# Designing a minibinder against a Mycoplasma DUF1934 protein

A tyrosine stood out among the nonpolar side chains of this site, offering a binder both a ring to lean on and a hydroxyl for hydrogen bonding. It belonged to our target, a DUF1934 domain-containing protein from Mycoplasma. Nothing here was measured: structures and binding effects alike were computed predictions.

The target sequence: MQLEFKSIVLSNGNEFITQYTSSYTEDTEDEYIVLKFQDNKNKLQTIKISQNKVFIQDDLQLFELQYKKYCLIHYLVQNNHINFYTYLKQLLIDRNEIKIQYDLVDNLTNKTILASVEVNIKTN

The starting minibinder, 68 residues long: FKLDGFDVKVVPIPKPNSDVVLFVLRDENGDVYTLAKELDEEAPESYEELFEYFLDDLKEFVEEIEEQ

A model of the two together, with the target as the first chain:
Amino acid sequence: MQLEFKSIVLSNGNEFITQYTSSYTEDTEDEYIVLKFQDNKNKLQTIKISQNKVFIQDDLQLFELQYKKYCLIHYLVQNNHINFYTYLKQLLIDRNEIKIQYDLVDNLTNKTILASVEVNIKTN
Amino acid sequence: FKLDGFDVKVVPIPKPNSDVVLFVLRDENGDVYTLAKELDEEAPESYEELFEYFLDDLKEFVEEIEEQ
């Protein structure tokens, strides 16, 4: 089973495209579709997708995206707390295709967009 | 982190592939500037090491900001 991954990161007028194919496993956990695959650097990625939420797990933390909601992302570096937010703008789930569009937002006061991210995942 | 009067945050991109990192610079007036960098195979995994790894790029970016 092959998965086609494509992402586009837009920041400060610049566009960064990542695209690869990989073997994947698919499972179901409650209302979530769970995809596991290796990225183009052979690191295991786990993504859980429901109708209105996406969870992305890497080695260090779990990122939550919720449709039309600001989700706080918090991490600690050298005893400094760093905060930013995600805002899931679009989540489309088809039989063989998932499209995810979200913004990274600095704070809730001015809602400055730090980057916009589009992820497209195609399965066979 | 601090660089030439800017507060610098290292912001990961939450997606299934950690190949881009954001540096968010905030000046004394609270204005925000972002620099996105692709991570190659030699890029370190810790945020402290990433700041040092891209420090020359960050200095160049600050010079561009100050020319505006």

That tyrosine, target Y102, met P14 in the loop joining the binder's second and third strands. The binder's strands lay against target F16, F84 and L114, and its first helix reached target V77. Each design was made from the best so far, the incumbent, and compared with it.

Design 1. We began with K15E, in that loop, and the predicted effect was neutral. Lysine had hydrogen-bonded to target S7 and rested against S7 and V9. Glutamate kept only the hydrogen bond, while binder N17 gained contact with target K41. A positive charge seemed dispensable here, and the starting design remained the incumbent.

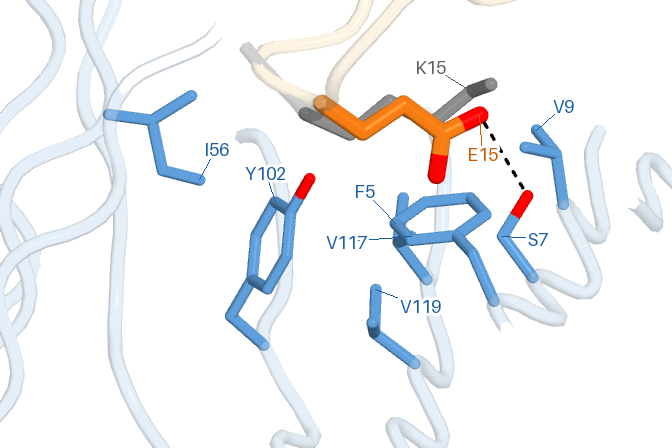
K15E near target S7, V9 and Y102, with the old side chain gray, the new one orange and target residues blue. These views use one predicted model apiece and draw its polar contacts as dashes; the text follows the consensus of the predictions, so the two can differ.

Design 2. F1Y in the first strand came with R26L in the third, for a negative predicted effect. The phenylalanine's contact with target V77 and the arginine's salt bridge to target D106 both vanished, and neither replacement found a lasting partner. Binder V10 also lost its backbone hydrogen bond to target Y75. Either substitution could have been responsible, and neither was kept.

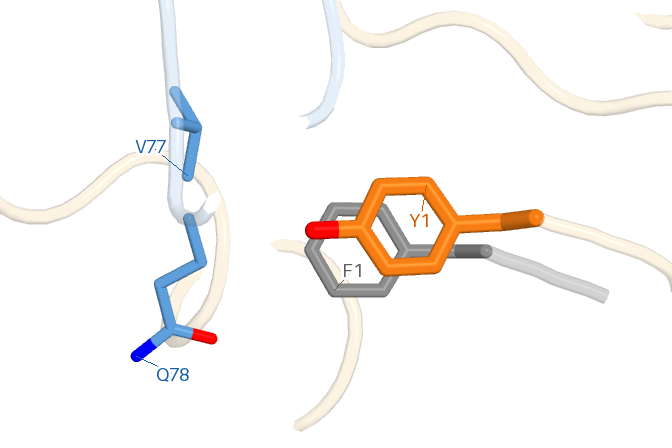
F1Y beside target V77 and Q78.

Design 3. V10Y in the second strand, with A36F and E38W in the fourth, left the prediction about level. The tyrosine reached target V77, the phenylalanine spread from target F16 onto V9 and S11, and the tryptophan stayed on F16. However, binder P14 came away from target F63 and Y102, perhaps offsetting the added aromatic surface. The incumbent stood.

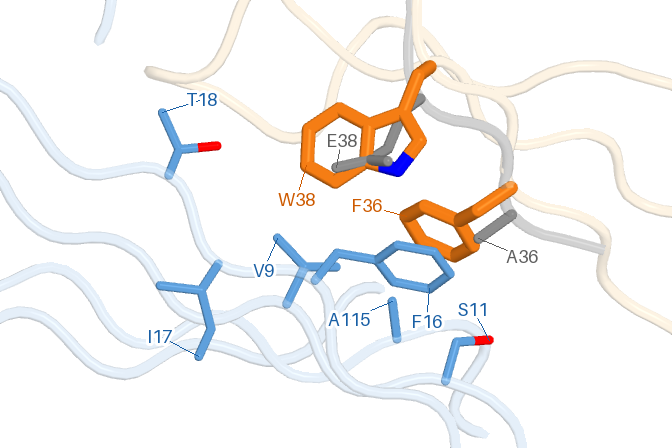
A36F and E38W with target V9, S11 and F16.

Design 4. For the strand substitutions V10I and T34V, plus E45S in a loop, the predicted effect was positive. Binder I10 gave up the backbone hydrogen bond to target Y75, and S45 the salt bridge to target K43. V34 lost threonine's hydrogen bond to target S11 but kept its backbone bond to N12 and its contact with L114. Valine may have suited that leucine better, though these mostly lost contacts did not explain the gain. All three substitutions entered the incumbent.

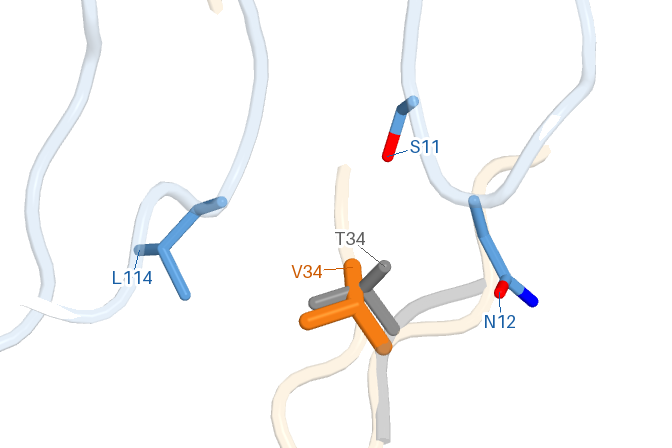
T34V with target S11, N12 and L114.

Design 5. S46D, just before the first helix, had a neutral predicted effect. Serine had lacked a stable partner, whereas aspartate accepted a hydrogen bond from target Q78. Elsewhere, binder N17 engaged target S7 and Y102, and binder P12 left target F84. The exchange was not enough to displace the incumbent.

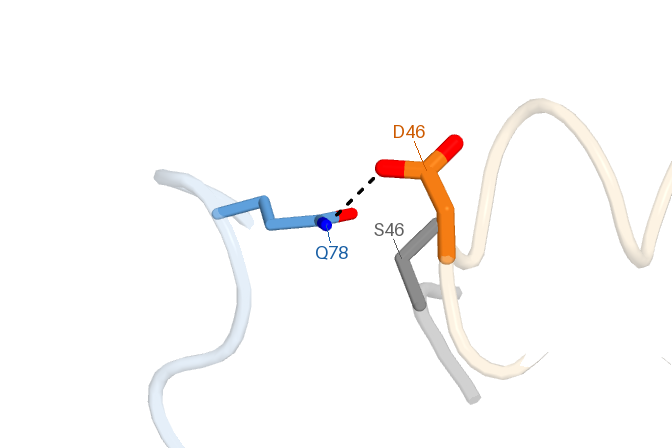
S46D next to target Q78.

Design 6. The loop substitutions K15E and N17S, joined by Y47F in the first helix, made little predicted difference. Position 15 again kept only its hydrogen bond to target S7, and serine touched target D39 as asparagine had. Without its hydroxyl, ring 47 traded a hydrogen bond to target Y75 for nonpolar contact with Y75 and I82. None was adopted.

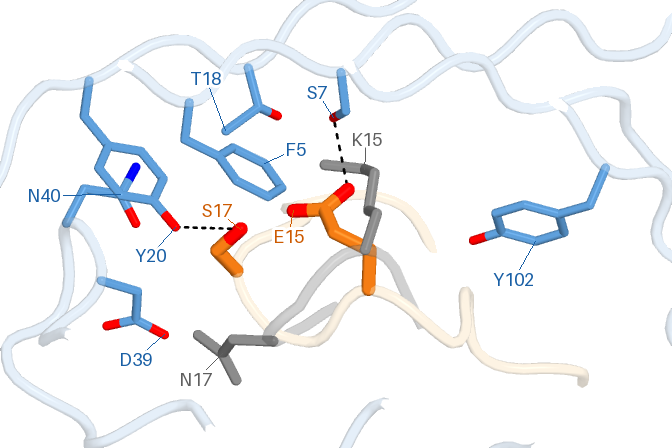
K15E and N17S near target S7, Y20 and D39.

Design 7. D19T in the loop was paired with A36R in the fourth strand, and the predicted effect was strongly negative. Aspartate had hydrogen-bonded to target T18, and alanine had sat against target F16; now the binder could not be placed reliably. Losing the aspartate or putting a long, charged chain beside F16 might each have done it. The pair was discarded.

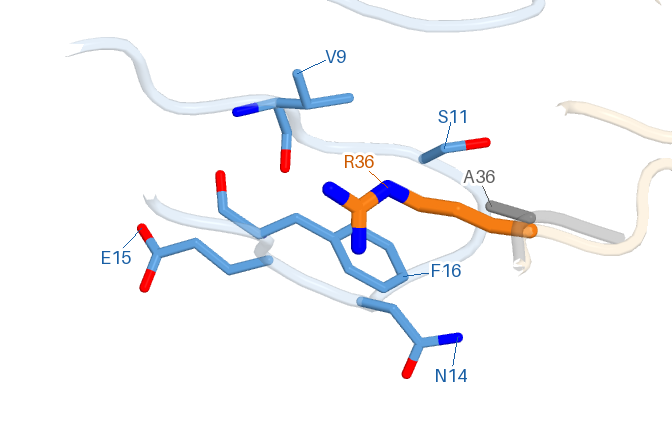
A36R, laid onto the earlier design's pose, with target V9, S11 and F16.

Design 8. P16I in the loop and V32H in the fourth strand together had a negative predicted effect. Isoleucine occupied much of proline's pocket, among target F5, F37 and Q45, and histidine hydrogen-bonded to target D106, which valine had only grazed. But binder P14 lost target Y102 and L104, suggesting that the loop had shifted. The incumbent was unchanged.

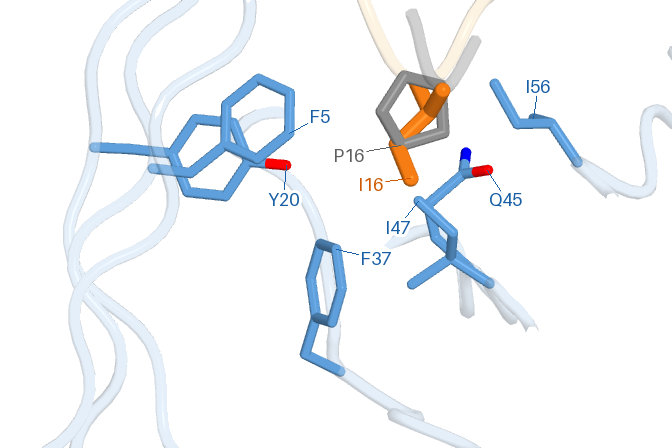
P16I among target F5, F37, Q45 and I56.

Design 9. Two loop substitutions, I13V and S46D, gave a positive predicted effect. The smaller valine kept target V9 and added L104, while aspartate both hydrogen-bonded to and lay against target Q78. Because S46D alone had been neutral on the same incumbent, I13V probably made the difference, by itself or in combination, perhaps by fitting this nonpolar patch more neatly. Both went forward.

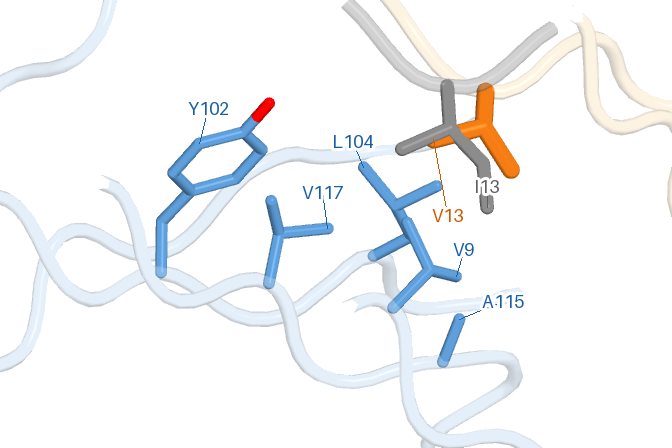
I13V with target V9, Y102 and L104.

Design 10. With N17S alone, the predicted effect was neutral. Asparagine had rested on target S7; serine made backbone hydrogen bonds to S7 and T18. Binder P12 recovered target F84, but binder K15 parted from target D58. New hydrogen bonds often just replace bonds to water, which may be why the incumbent held.

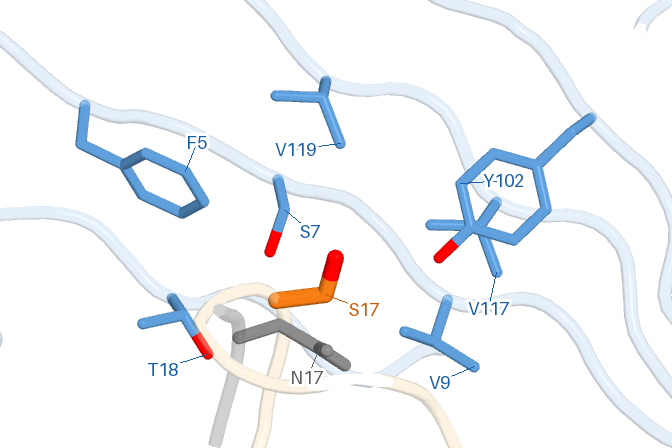
N17S near target S7 and T18.

Design 11. N17S returned alongside its loop neighbour S18G, with a positive predicted effect. Binder S17 hydrogen-bonded to target S7 and, through the backbone, to T18, while binder P16 gained a backbone bond to target Y20. Position 18 only brushed target T18 before and after. Since N17S alone had been neutral, glycine's backbone freedom plausibly let the loop settle. This became the incumbent.

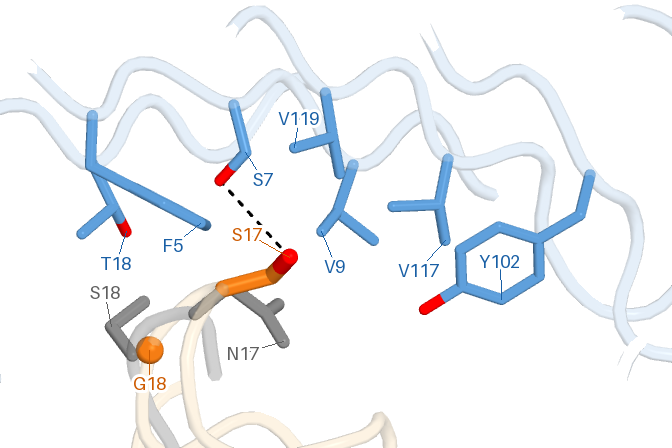
N17S and S18G with target F5, S7 and T18.

Design 12. Next came D19S in the loop and V34A in the fourth strand, whose predicted effect was strongly negative. In the incumbent, binder D19 formed a salt bridge with target K41, and V34 covered target L114. With the charge removed and the nonpolar side chain trimmed, no dependable binding arrangement emerged. The two losses could not be separated, and both substitutions were dropped.

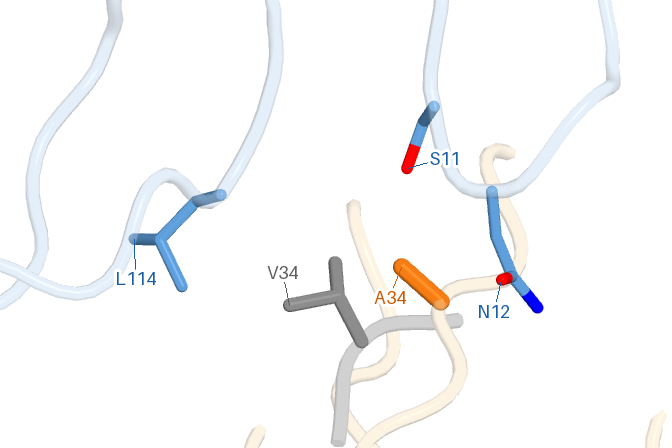
V34A beside target S11, N12 and L114.

Design 13. D19P by itself had a large negative predicted effect. Proline could not supply the salt bridge to target K41, and the binder's position again became uncertain. A change at this position alone was therefore enough, although proline's constraint on the backbone might have mattered as much as the missing carboxylate. Aspartate stayed.

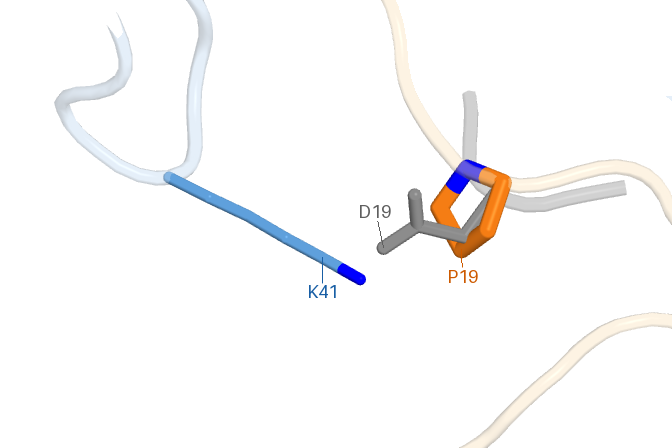
D19P, laid onto the earlier design's pose, with target K41.

Design 14. For K9R in the second strand with P14F in the loop, the predicted effect was strongly negative. Arginine reproduced lysine's bonds to target D106 and the N83 backbone. Phenylalanine kept proline's contacts with target I56, F63 and Y102 but exchanged L104 for I47, and binder V13 lost target L104 too. The bulky ring was the likelier cause, though it was never tested alone. The incumbent remained.

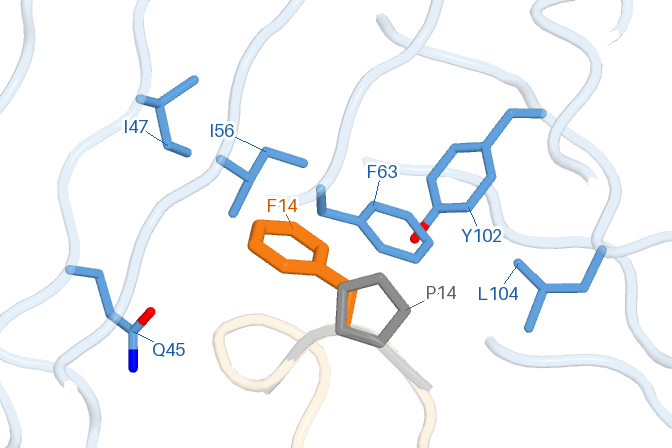
P14F among target I47, I56, F63, Y102 and L104.

Design 15. F54Y, in the first helix, produced a positive predicted effect. Neither ring made sustained contact with the target, and the only other change was that binder P14 left target L104, so the contacts offered no explanation. The hydroxyl may have acted within the binder's own fold. Y54 joined the incumbent.

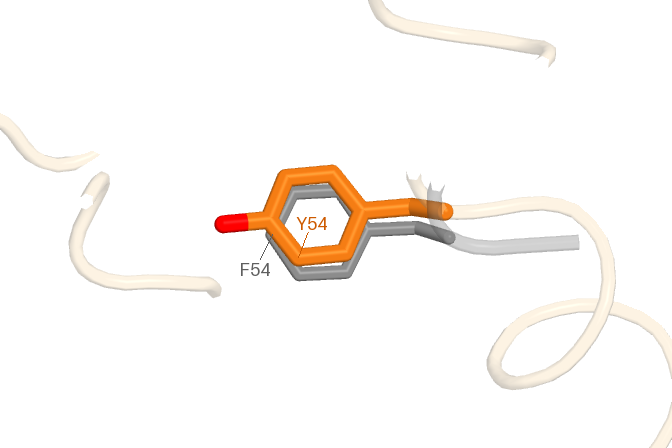
F54Y, with no target residue close enough to be drawn.

Design 16. Combining I10D in the second strand with D46E before the helix had a negative predicted effect. Position 10 still only skimmed target I82, and the longer glutamate kept the hydrogen bond to target Q78 but no longer nestled against it. That looser fit, or aspartate's poor suitability for strands, could have been the cost. Neither was retained.

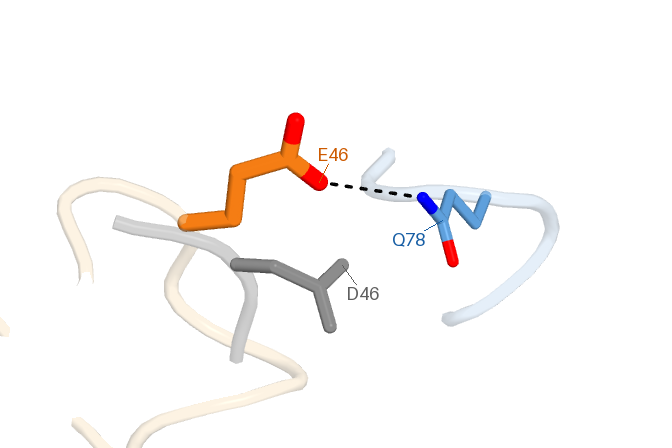
D46E next to target Q78.

Design 17. The predicted effect of P16L, in the loop, was negative. Leucine held on to target F5, I56 and Y20 and swapped Q45 for I47. Farther away, binder K9 lost its bonds to target N83 and D106, and binder P12 left target F84, although P14 regained target L104. As with isoleucine earlier, filling the pocket seemed no substitute for the shape proline gave the loop. Proline was kept.

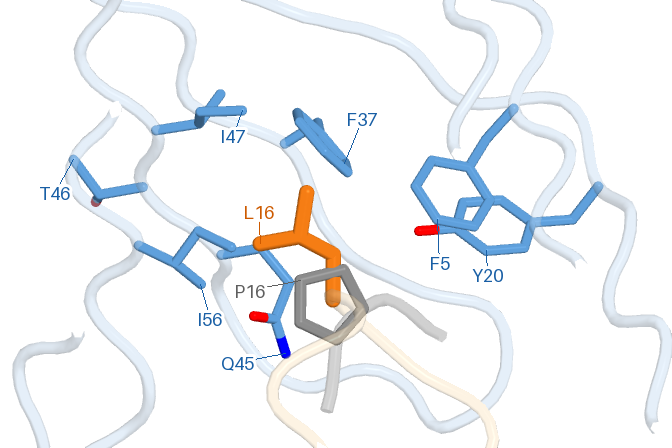
P16L among target F5, Y20, I47 and I56.

Design 18. R26A, in the third strand, was neutral in its predicted effect, and the incumbent stayed. Alanine gave up the salt bridge to target D106, while binder P14 regained target L104. The bridge appeared dispensable, perhaps because binder K9 also paired with D106. In hindsight, design 2 may have suffered more from F1Y, or from leucine itself, than from losing arginine.

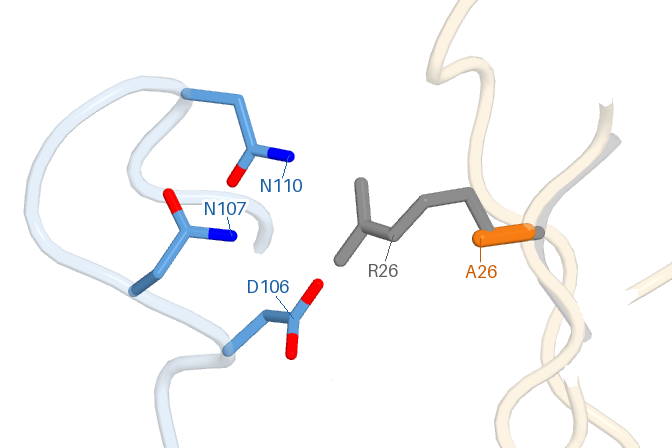
R26A with target D106, N107 and N110.

The best overall was design 15, carrying V10I, I13V, N17S, S18G, T34V, E45S, S46D and F54Y. It was predicted to be far better than the start, and its interface was modelled with confidence.

Its sequence: FKLDGFDVKIVPVPKPSGDVVLFVLRDENGDVYVLAKELDEEAPSDYEELFEYYLDDLKEFVEEIEEQ

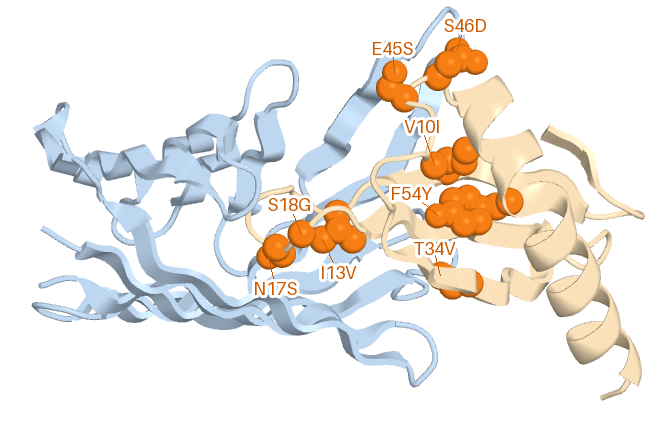
The final complex, with the target pale blue, the binder pale orange and side chains that differ from the start as orange spheres.

So what did this target want? The predictions favored a binder loop of compact residues: valine at 13 against target V9 and L104, proline at 14 against target I56, F63 and Y102, and proline at 16 against target F5, Q45 and I56. Serine and glycine followed at 17 and 18, beside target S7 and T18, then aspartate at 19, facing target K41. Around the loop, binder V11, L22, V24 and V34 covered target L114, binder K9 paired with target D106, and binder D46 and Y47 met target Q78 and V77, though most of these were not tested singly.

The predictions argued against larger hydrophobic residues in place of P16, and probably P14, and against replacing D19, since every design without it lost a reliable placement. Extra aromatic bulk near target F16 brought no net gain, and the charges at binder positions 15 and 26 looked optional. Overall, predicted binding seemed to depend more on the shape and fit of the loop than on adding contacts.